The target is a cupin from Actinomycetes.

Target sequence: MSHPVDDDSKPVDLAALGATLLAATGEDHAGGRAAKTVLHEPGLRATVIALRAGHELAEHDAPPAATLYVHTGQVQLRSDGREQVLTVGQLIAIPHERHSLFAKTDAVVVLTVRYE

Starting nanobody, numbered sequentially rather than by an antibody scheme: QVQLVESGGGSVQAGGSLRLSCAASGNISSLETMGWFRQAPGKEREGVAALLLRPGIAYYADSVKGRFTVSLDNAKNTVYLQMNSLKPEDTALYYCAAVPLDGDFVFAPPSKYAYWGQGTQVTVSA

Structure prediction before any mutation:
Amino acid sequence: MSHPVDDDSKPVDLAALGATLLAATGEDHAGGRAAKTVLHEPGLRATVIALRAGHELAEHDAPPAATLYVHTGQVQLRSDGREQVLTVGQLIAIPHERHSLFAKTDAVVVLTVRYE
Amino acid sequence: QVQLVESGGGSVQAGGSLRLSCAASGNISSLETMGWFRQAPGKEREGVAALLLRPGIAYYADSVKGRFTVSLDNAKNTVYLQMNSLKPEDTALYYCAAVPLDGDFVFAPPSKYAYWGQGTQVTVSA
């Protein structure tokens, strides 16, 4: 009995995917946003998101646990009367309260979420 | 296979409210995003709102932001579009659409959505 290697574990090229998603933000009716979920496990999800400058992800209920990693550009994470600017290479735990994300420049981020 | 069924359309006067429903059935665990699109006569289909089902991130077109709200009832596998402060410009055929987990993009133009409902008419009179 053999166990072939699982192709679902191949690395994601964030630079290449990010560039593709940023280009897609300018396509017909894309609304300055494009995203791709790159990890699909029970209880764990990772999504690469491109935002054009001046666009935002709307407020939503806090996930149980999530991180935000900035691959390209600059964003603001806004929650509970606070805002925090994040730049290339930074990783932060997303607050447990409602939050939104605003792109100060064209940006590519990775949102990783644990959920039950 | 996934099926999407819209309901809740109708006629209202400007300033009124309607709530659209989109019930999903079939292999619904395979869905990543559910969204709402609309098409007025003689116009291209445009995105209205979308919801990334896990963890429930919502996105809105600028023309409806602050007036429309998308939400999910996980127990019923139903996404709602609450439309408030309706304007005659909101008159259109409204479609529910979905992107599967293996789709190319989760916030994308209509051409990237794999599943579509048949539409529900919303008419807003002056």

All structures and binding outcomes here are computed predictions, with no experimental measurement behind them.

The first mutant changes the binder's proline 55 to glutamine in CDR2 and phenylalanine 107 to alanine in CDR3. Predicted affinity rises. Pro55 only rests against the target's Val113, whereas glutamine keeps that contact, reaches Leu111 and hydrogen bonds to Thr37 and Thr47, whose hydroxyls are natural partners for an amide. Phe107 lies along the target's Arg33, Ala34 and Ala35, and alanine gives up most of that contact. The new hydrogen bonds are a plausible source of the gain, though this pair cannot separate the two mutations. Both are carried forward.

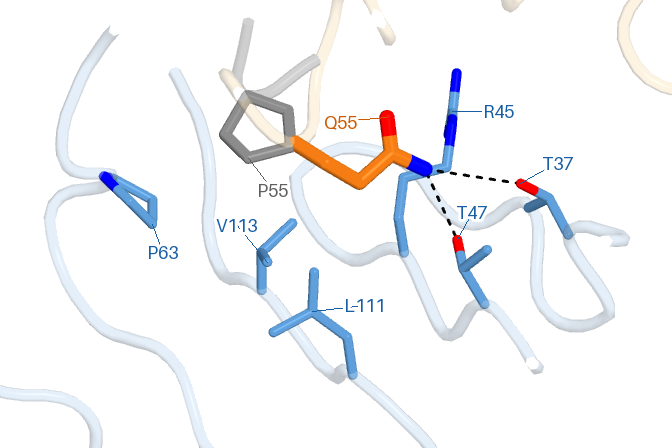
Proline 55 to glutamine, with the old side chain in gray, the new one in orange and target residues, including Thr37, Thr47, Leu111 and Val113, in blue. Dashes in these pictures mark polar contacts in a single prediction; a bond that most other predictions lack is treated as absent in the text.

Next, isoleucine 57 in CDR2 goes to tyrosine, and predicted affinity goes up. Isoleucine only grazes the target here. The larger ring settles against the target's Leu57, Ala58, Glu59, His99 and Leu111, and the tyrosine hydrogen bonds to His99. This partly greasy, partly polar site seems to suit an aromatic with a polar tip. The binder's Gln55 loses touch with Val113, but Tyr57 joins the running best.

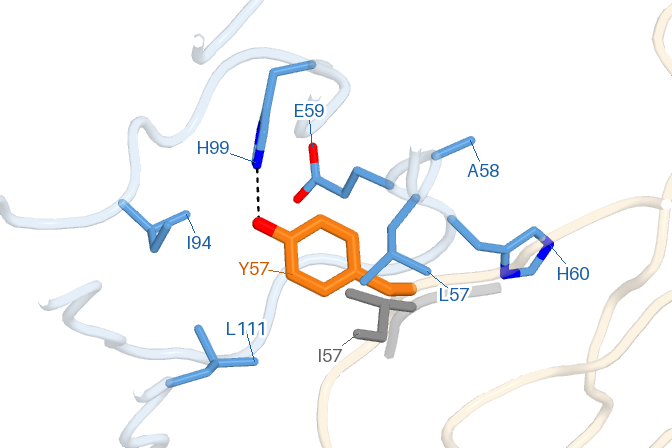
Isoleucine 57 to tyrosine, beside the target's Leu57, Glu59, His99 and Leu111.

Changing the binder's glutamine 55 to alanine lowers predicted affinity. A methyl group cannot hydrogen bond to the target's Thr47, and it only brushes Ile49 and Leu111. As a single mutation, this supports the idea that glutamine's reach and polar end both matter, so Gln55 stays.

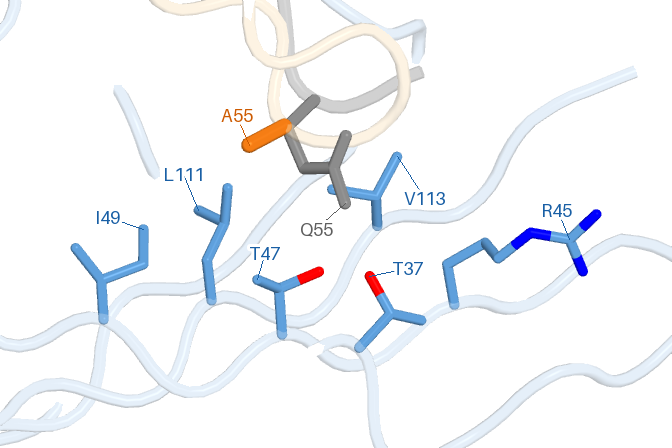
Glutamine 55 to alanine, near the target's Thr37, Thr47, Ile49 and Leu111.

The next mutant combines tyrosine 59 to arginine in CDR2 with valine 106 to isoleucine in CDR3. Predicted affinity falls sharply. Tyr59 leans on the target's Arg33 and Leu57. Arginine finds a hydrogen bond to the backbone of Ala30, but it loses Leu57 and brings a positive charge close to Arg33. Meanwhile Ile106 still touches the target's Ala35, but lacks valine's backbone hydrogen bond to it and the contact with Lys36. Charge repulsion or the lost backbone pairing could be responsible, and neither mutation is kept.

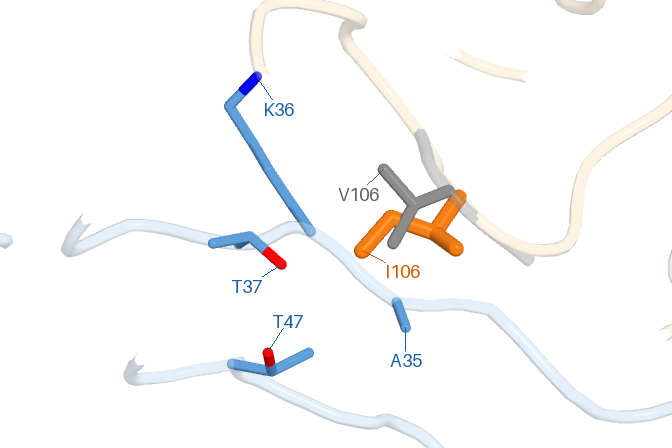
Valine 106 to isoleucine, with the target's Ala35, Lys36 and Thr37.

Tyrosine 57 back to isoleucine, together with glycine 103 to aspartate in CDR3, gives a large fall in predicted affinity. Isoleucine holds on to the target's Leu57 and Leu111 but loses Ala58, Glu59 and His99. Gly103 makes a backbone hydrogen bond to the target's Lys36, while aspartate hardly reaches that residue despite its opposite charge. We already know that isoleucine is the weaker choice at 57 in these predictions. Losing glycine's backbone freedom may add to the cost, and the running best is unchanged.

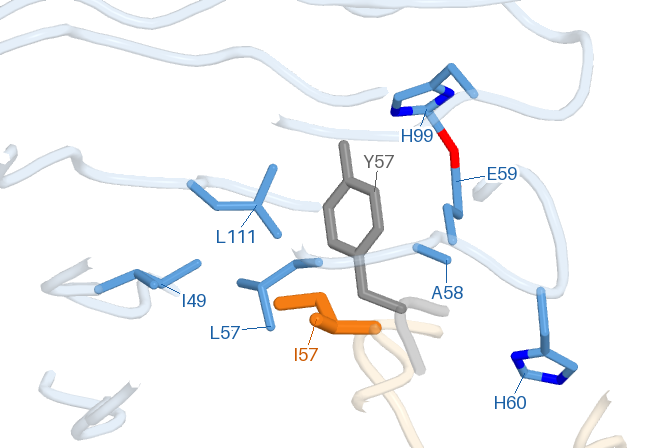
Tyrosine 57 to isoleucine, among the target's Leu57, Glu59, His99 and Leu111.

With the binder's tyrosine 59 changed to phenylalanine, predicted affinity holds about level. The ring sits against the target's Arg33 and Leu57 as before, which suggests that the hydroxyl contributes little. Tyr59 is retained.

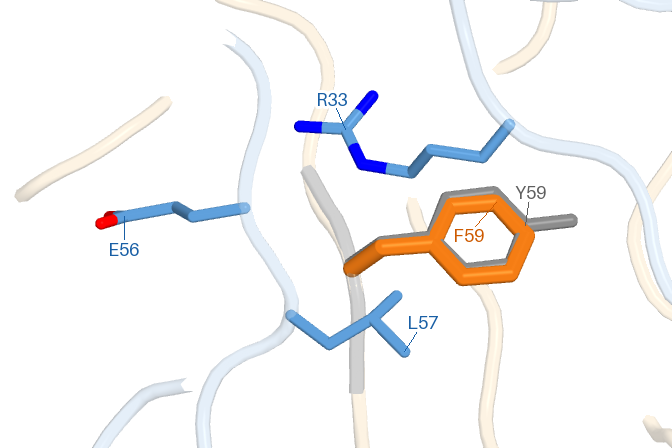
Tyrosine 59 to phenylalanine, next to the target's Arg33, Glu56 and Leu57.

Mutating the binder's tyrosine 57 to arginine makes predicted affinity fall steeply. The complex is no longer modelled with confidence, so there are no new contacts to interpret. The target's Glu59 might look like a partner for arginine, but a flexible, charged chain is probably a poor substitute for a ring lying against Leu57 and Leu111. Tyrosine stays.

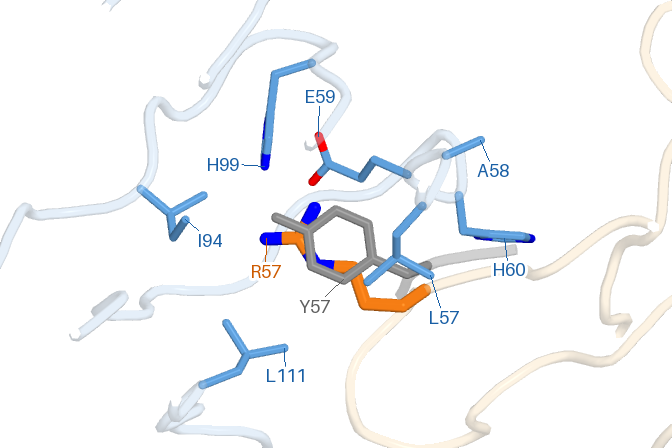
Tyrosine 57 to arginine, with the target's Leu57, Glu59, His99 and Leu111.

Proline 109 to aspartate, in CDR3, raises predicted affinity by a wide margin. Proline touches the target's Ala30, while aspartate has no lasting contact with the target, so direct interactions do not explain the result. Other binder residues do gain: Asp102 makes a backbone hydrogen bond to Lys36, Phe105 meets Arg33, and Tyr57 reaches the target's Leu101. A few contacts disappear, including the hydrogen bond from framework Glu44 to the target's His29. Removing a rigid proline may let the loop settle differently. This mutant becomes the running best.

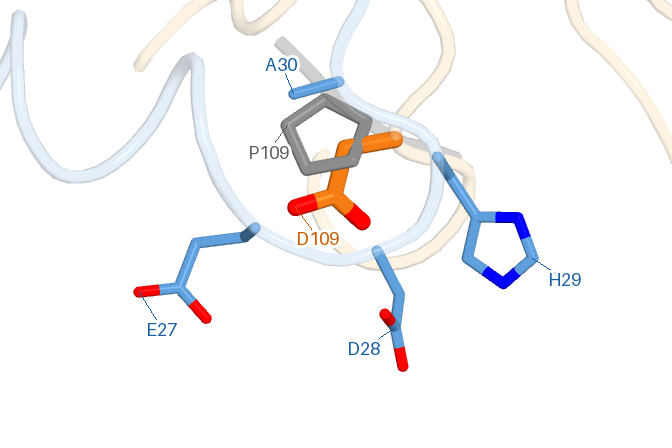
Proline 109 to aspartate, near the target's Glu27, Asp28, His29 and Ala30.

In CDR1, isoleucine 28 to threonine leaves predicted affinity essentially unchanged. Neither side chain engages the target consistently, so a change in polarity here has little to act on. The mutation is not adopted.

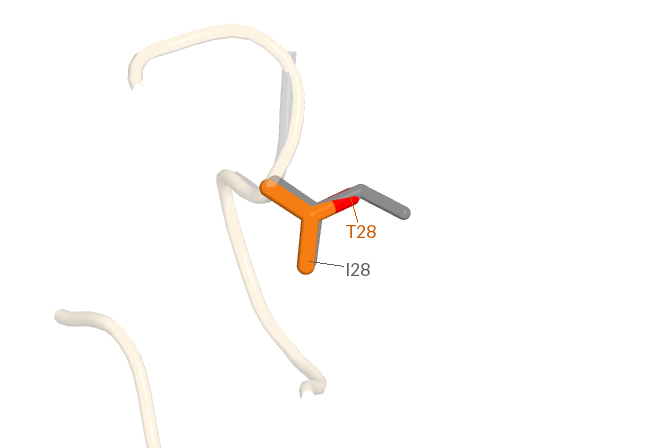
Isoleucine 28 to threonine, with no target residue near enough to draw.

Also in CDR1, glutamate 32 goes to glycine, and predicted affinity hardly moves. Glutamate hydrogen bonds to the target's Thr37 and forms a salt bridge with Arg45, and glycine does neither. Those interactions may barely repay the cost of taking the charged groups out of water, or a new contact between the binder's Leu101 and Thr37 may compensate. The running best keeps Glu32.

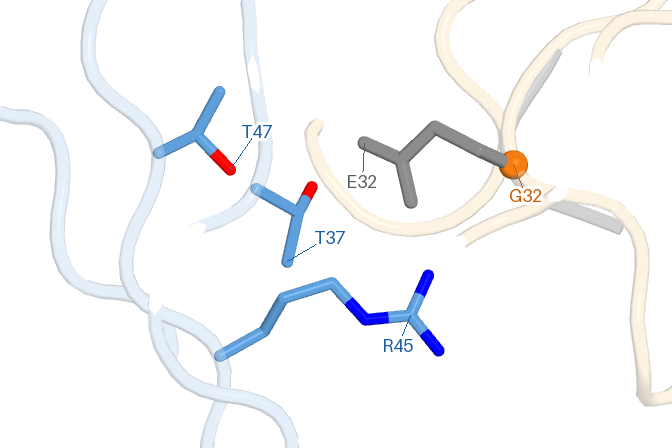
Glutamate 32 to glycine, facing the target's Thr37, Arg45 and Thr47.

Aspartate 104 to valine, in CDR3, brings a rise in predicted affinity. Aspartate forms a salt bridge with the target's Lys36, whereas valine only skims Leu21, Ala35 and Lys36. The binder's Leu101 also gains contact with Thr37. Valine's own contacts are too light to explain much, but an uncharged residue may be easier to place near that leucine and alanine, or may favor a better loop shape. Val104 is carried forward.

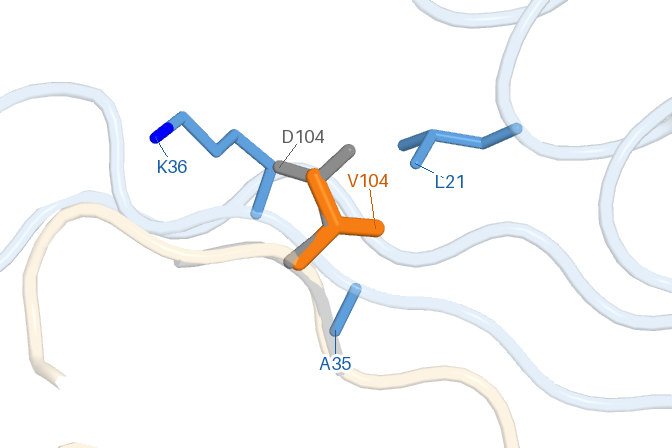
Aspartate 104 to valine, beside the target's Leu21, Ala35 and Lys36.

Two CDR2 mutations come next, arginine 54 to aspartate and tyrosine 59 to lysine. Predicted affinity falls a long way, and the placement of the binder becomes unreliable. Arg54 lies against the target's Arg45 and Tyr115 despite the like charge. Aspartate would match the charge better but is much shorter, while lysine at 59 could again put a positive group by the target's Arg33. Without a trustworthy structure or separate mutants, the blame cannot be assigned. Both are discarded.

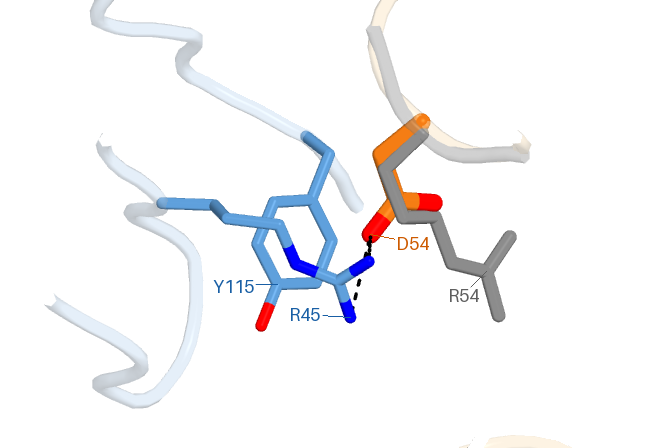
Arginine 54 to aspartate, with the target's Arg45 and Tyr115.

When arginine 54 goes to tyrosine and phenylalanine 105 in CDR3 goes to valine, predicted affinity falls. Tyr54 keeps the contacts with the target's Arg45 and Tyr115 and removes the like charge. Val105 preserves the backbone hydrogen bond and contact with Ala35, but no longer covers Arg33 and Ala34, and the binder's Ala107 loses its packing against Gly31 and Arg33. The missing phenyl ring looks like the likelier cause, although it is not tested alone. The running best stands.

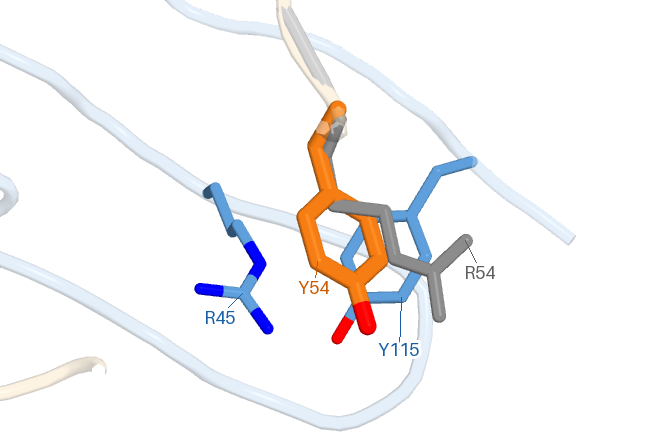
Arginine 54 to tyrosine, against the target's Arg45 and Tyr115.

For the binder's alanine 107 to tryptophan, the fall in predicted affinity is large. Both residues touch the target's Gly31 and Arg33 and share a backbone hydrogen bond with Arg33, so the added bulk finds no new partner. Elsewhere, Phe105 loses Arg33 and Tyr57 loses the target's Leu101, though Tyr59 regains Leu57. The indole may be pushing its neighbors out of place, which would fit the earlier gain in a mutant that removed phenylalanine here. Alanine is kept.

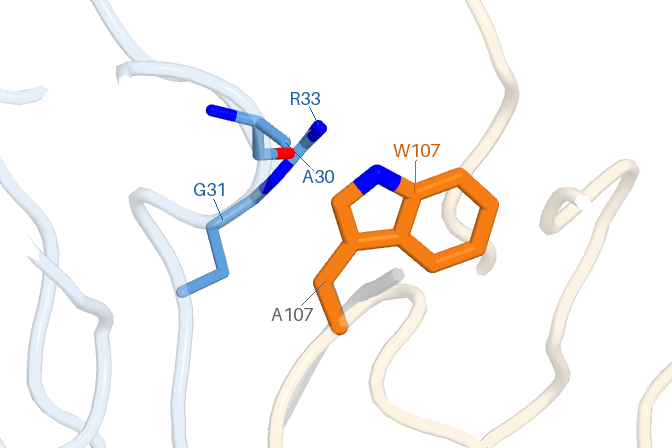
Alanine 107 to tryptophan, by the target's Ala30, Gly31 and Arg33.

Pairing tyrosine 59 to isoleucine with valine 106 to glycine lowers predicted affinity. Ile59 keeps the contact with the target's Arg33 and adds Leu57. Val106 by now rests against Ala24 in a target helix, and glycine loses this, making only glancing contact with Arg33 and Ala34. Again Phe105 loses Arg33 and Tyr57 loses the target's Leu101. A looser CDR3 is a reasonable guess, but Ile59 may contribute too, and neither mutation is taken forward.

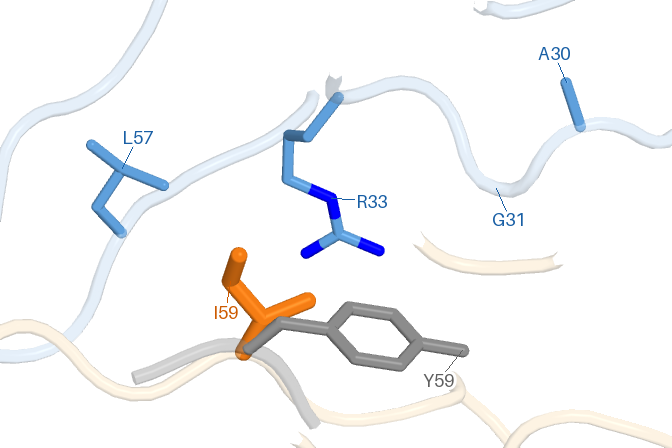
Tyrosine 59 to isoleucine, near the target's Gly31, Arg33 and Leu57.

Glutamine 55 to arginine, combined with tyrosine 57 to glutamine, sends predicted affinity sharply down. Arg55 still hydrogen bonds to the target's Thr37 and Thr47 and adds packing against Thr47 and Val113, but its charge sits near Arg45. Gln57 keeps only the target's Leu57, giving up Glu59, His99, Leu101 and Leu111. Losing the ring fits the other results at 57, and repulsion at 55 may compound it. Both mutations are dropped.

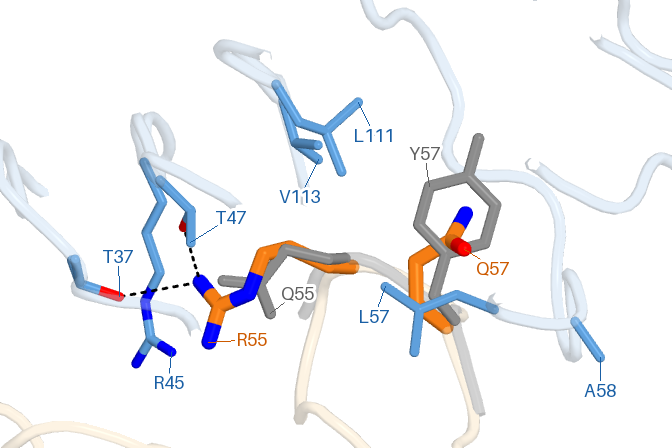
Glutamine 55 to arginine and tyrosine 57 to glutamine, with the target's Thr37, Arg45, Thr47, Leu57 and Leu111.

The best design overall carries Gln55, Tyr57, Val104, Ala107 and Asp109. Its predicted affinity is far higher than the starting nanobody's, and its interface is modelled with confidence.

Final sequence: QVQLVESGGGSVQAGGSLRLSCAASGNISSLETMGWFRQAPGKEREGVAALLLRQGYAYYADSVKGRFTVSLDNAKNTVYLQMNSLKPEDTALYYCAAVPLDGVFVAADPSKYAYWGQGTQVTVSA

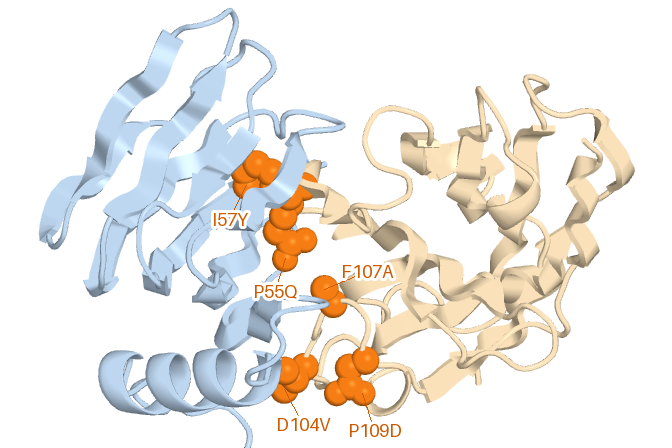
The final complex, with the target in pale blue, the binder in pale orange and the side chains that differ from the start as orange spheres.

Against this cupin, the predictions favor an interface carried by CDR2 and CDR3. The clearest preferences are for tyrosine at binder position 57, lying against the target's Leu57 and Leu111 and bonding to His99, and for glutamine at 55, reaching Thr37 and Thr47. At 59, either tyrosine or phenylalanine serves beside the target's Arg33. CDR3 does best with a small residue at 107, valine rather than aspartate at 104, and aspartate rather than proline at 109. Its backbone hydrogen bonds to the target's Arg33, Ala35 and Lys36 look worth preserving, as do the binder's Gly103, Phe105 and Val106, though those three are only changed in double mutants.

The predictions disfavor tryptophan at 107, alanine at 55 and each replacement tried for Tyr57. Adding positive charge near the target's Arg33 or Arg45 is suspect too, again on evidence from double mutants. Salt bridges deserve no automatic protection: the one from binder position 32 can go with little predicted effect, and predicted affinity rises when valine replaces the one from 104.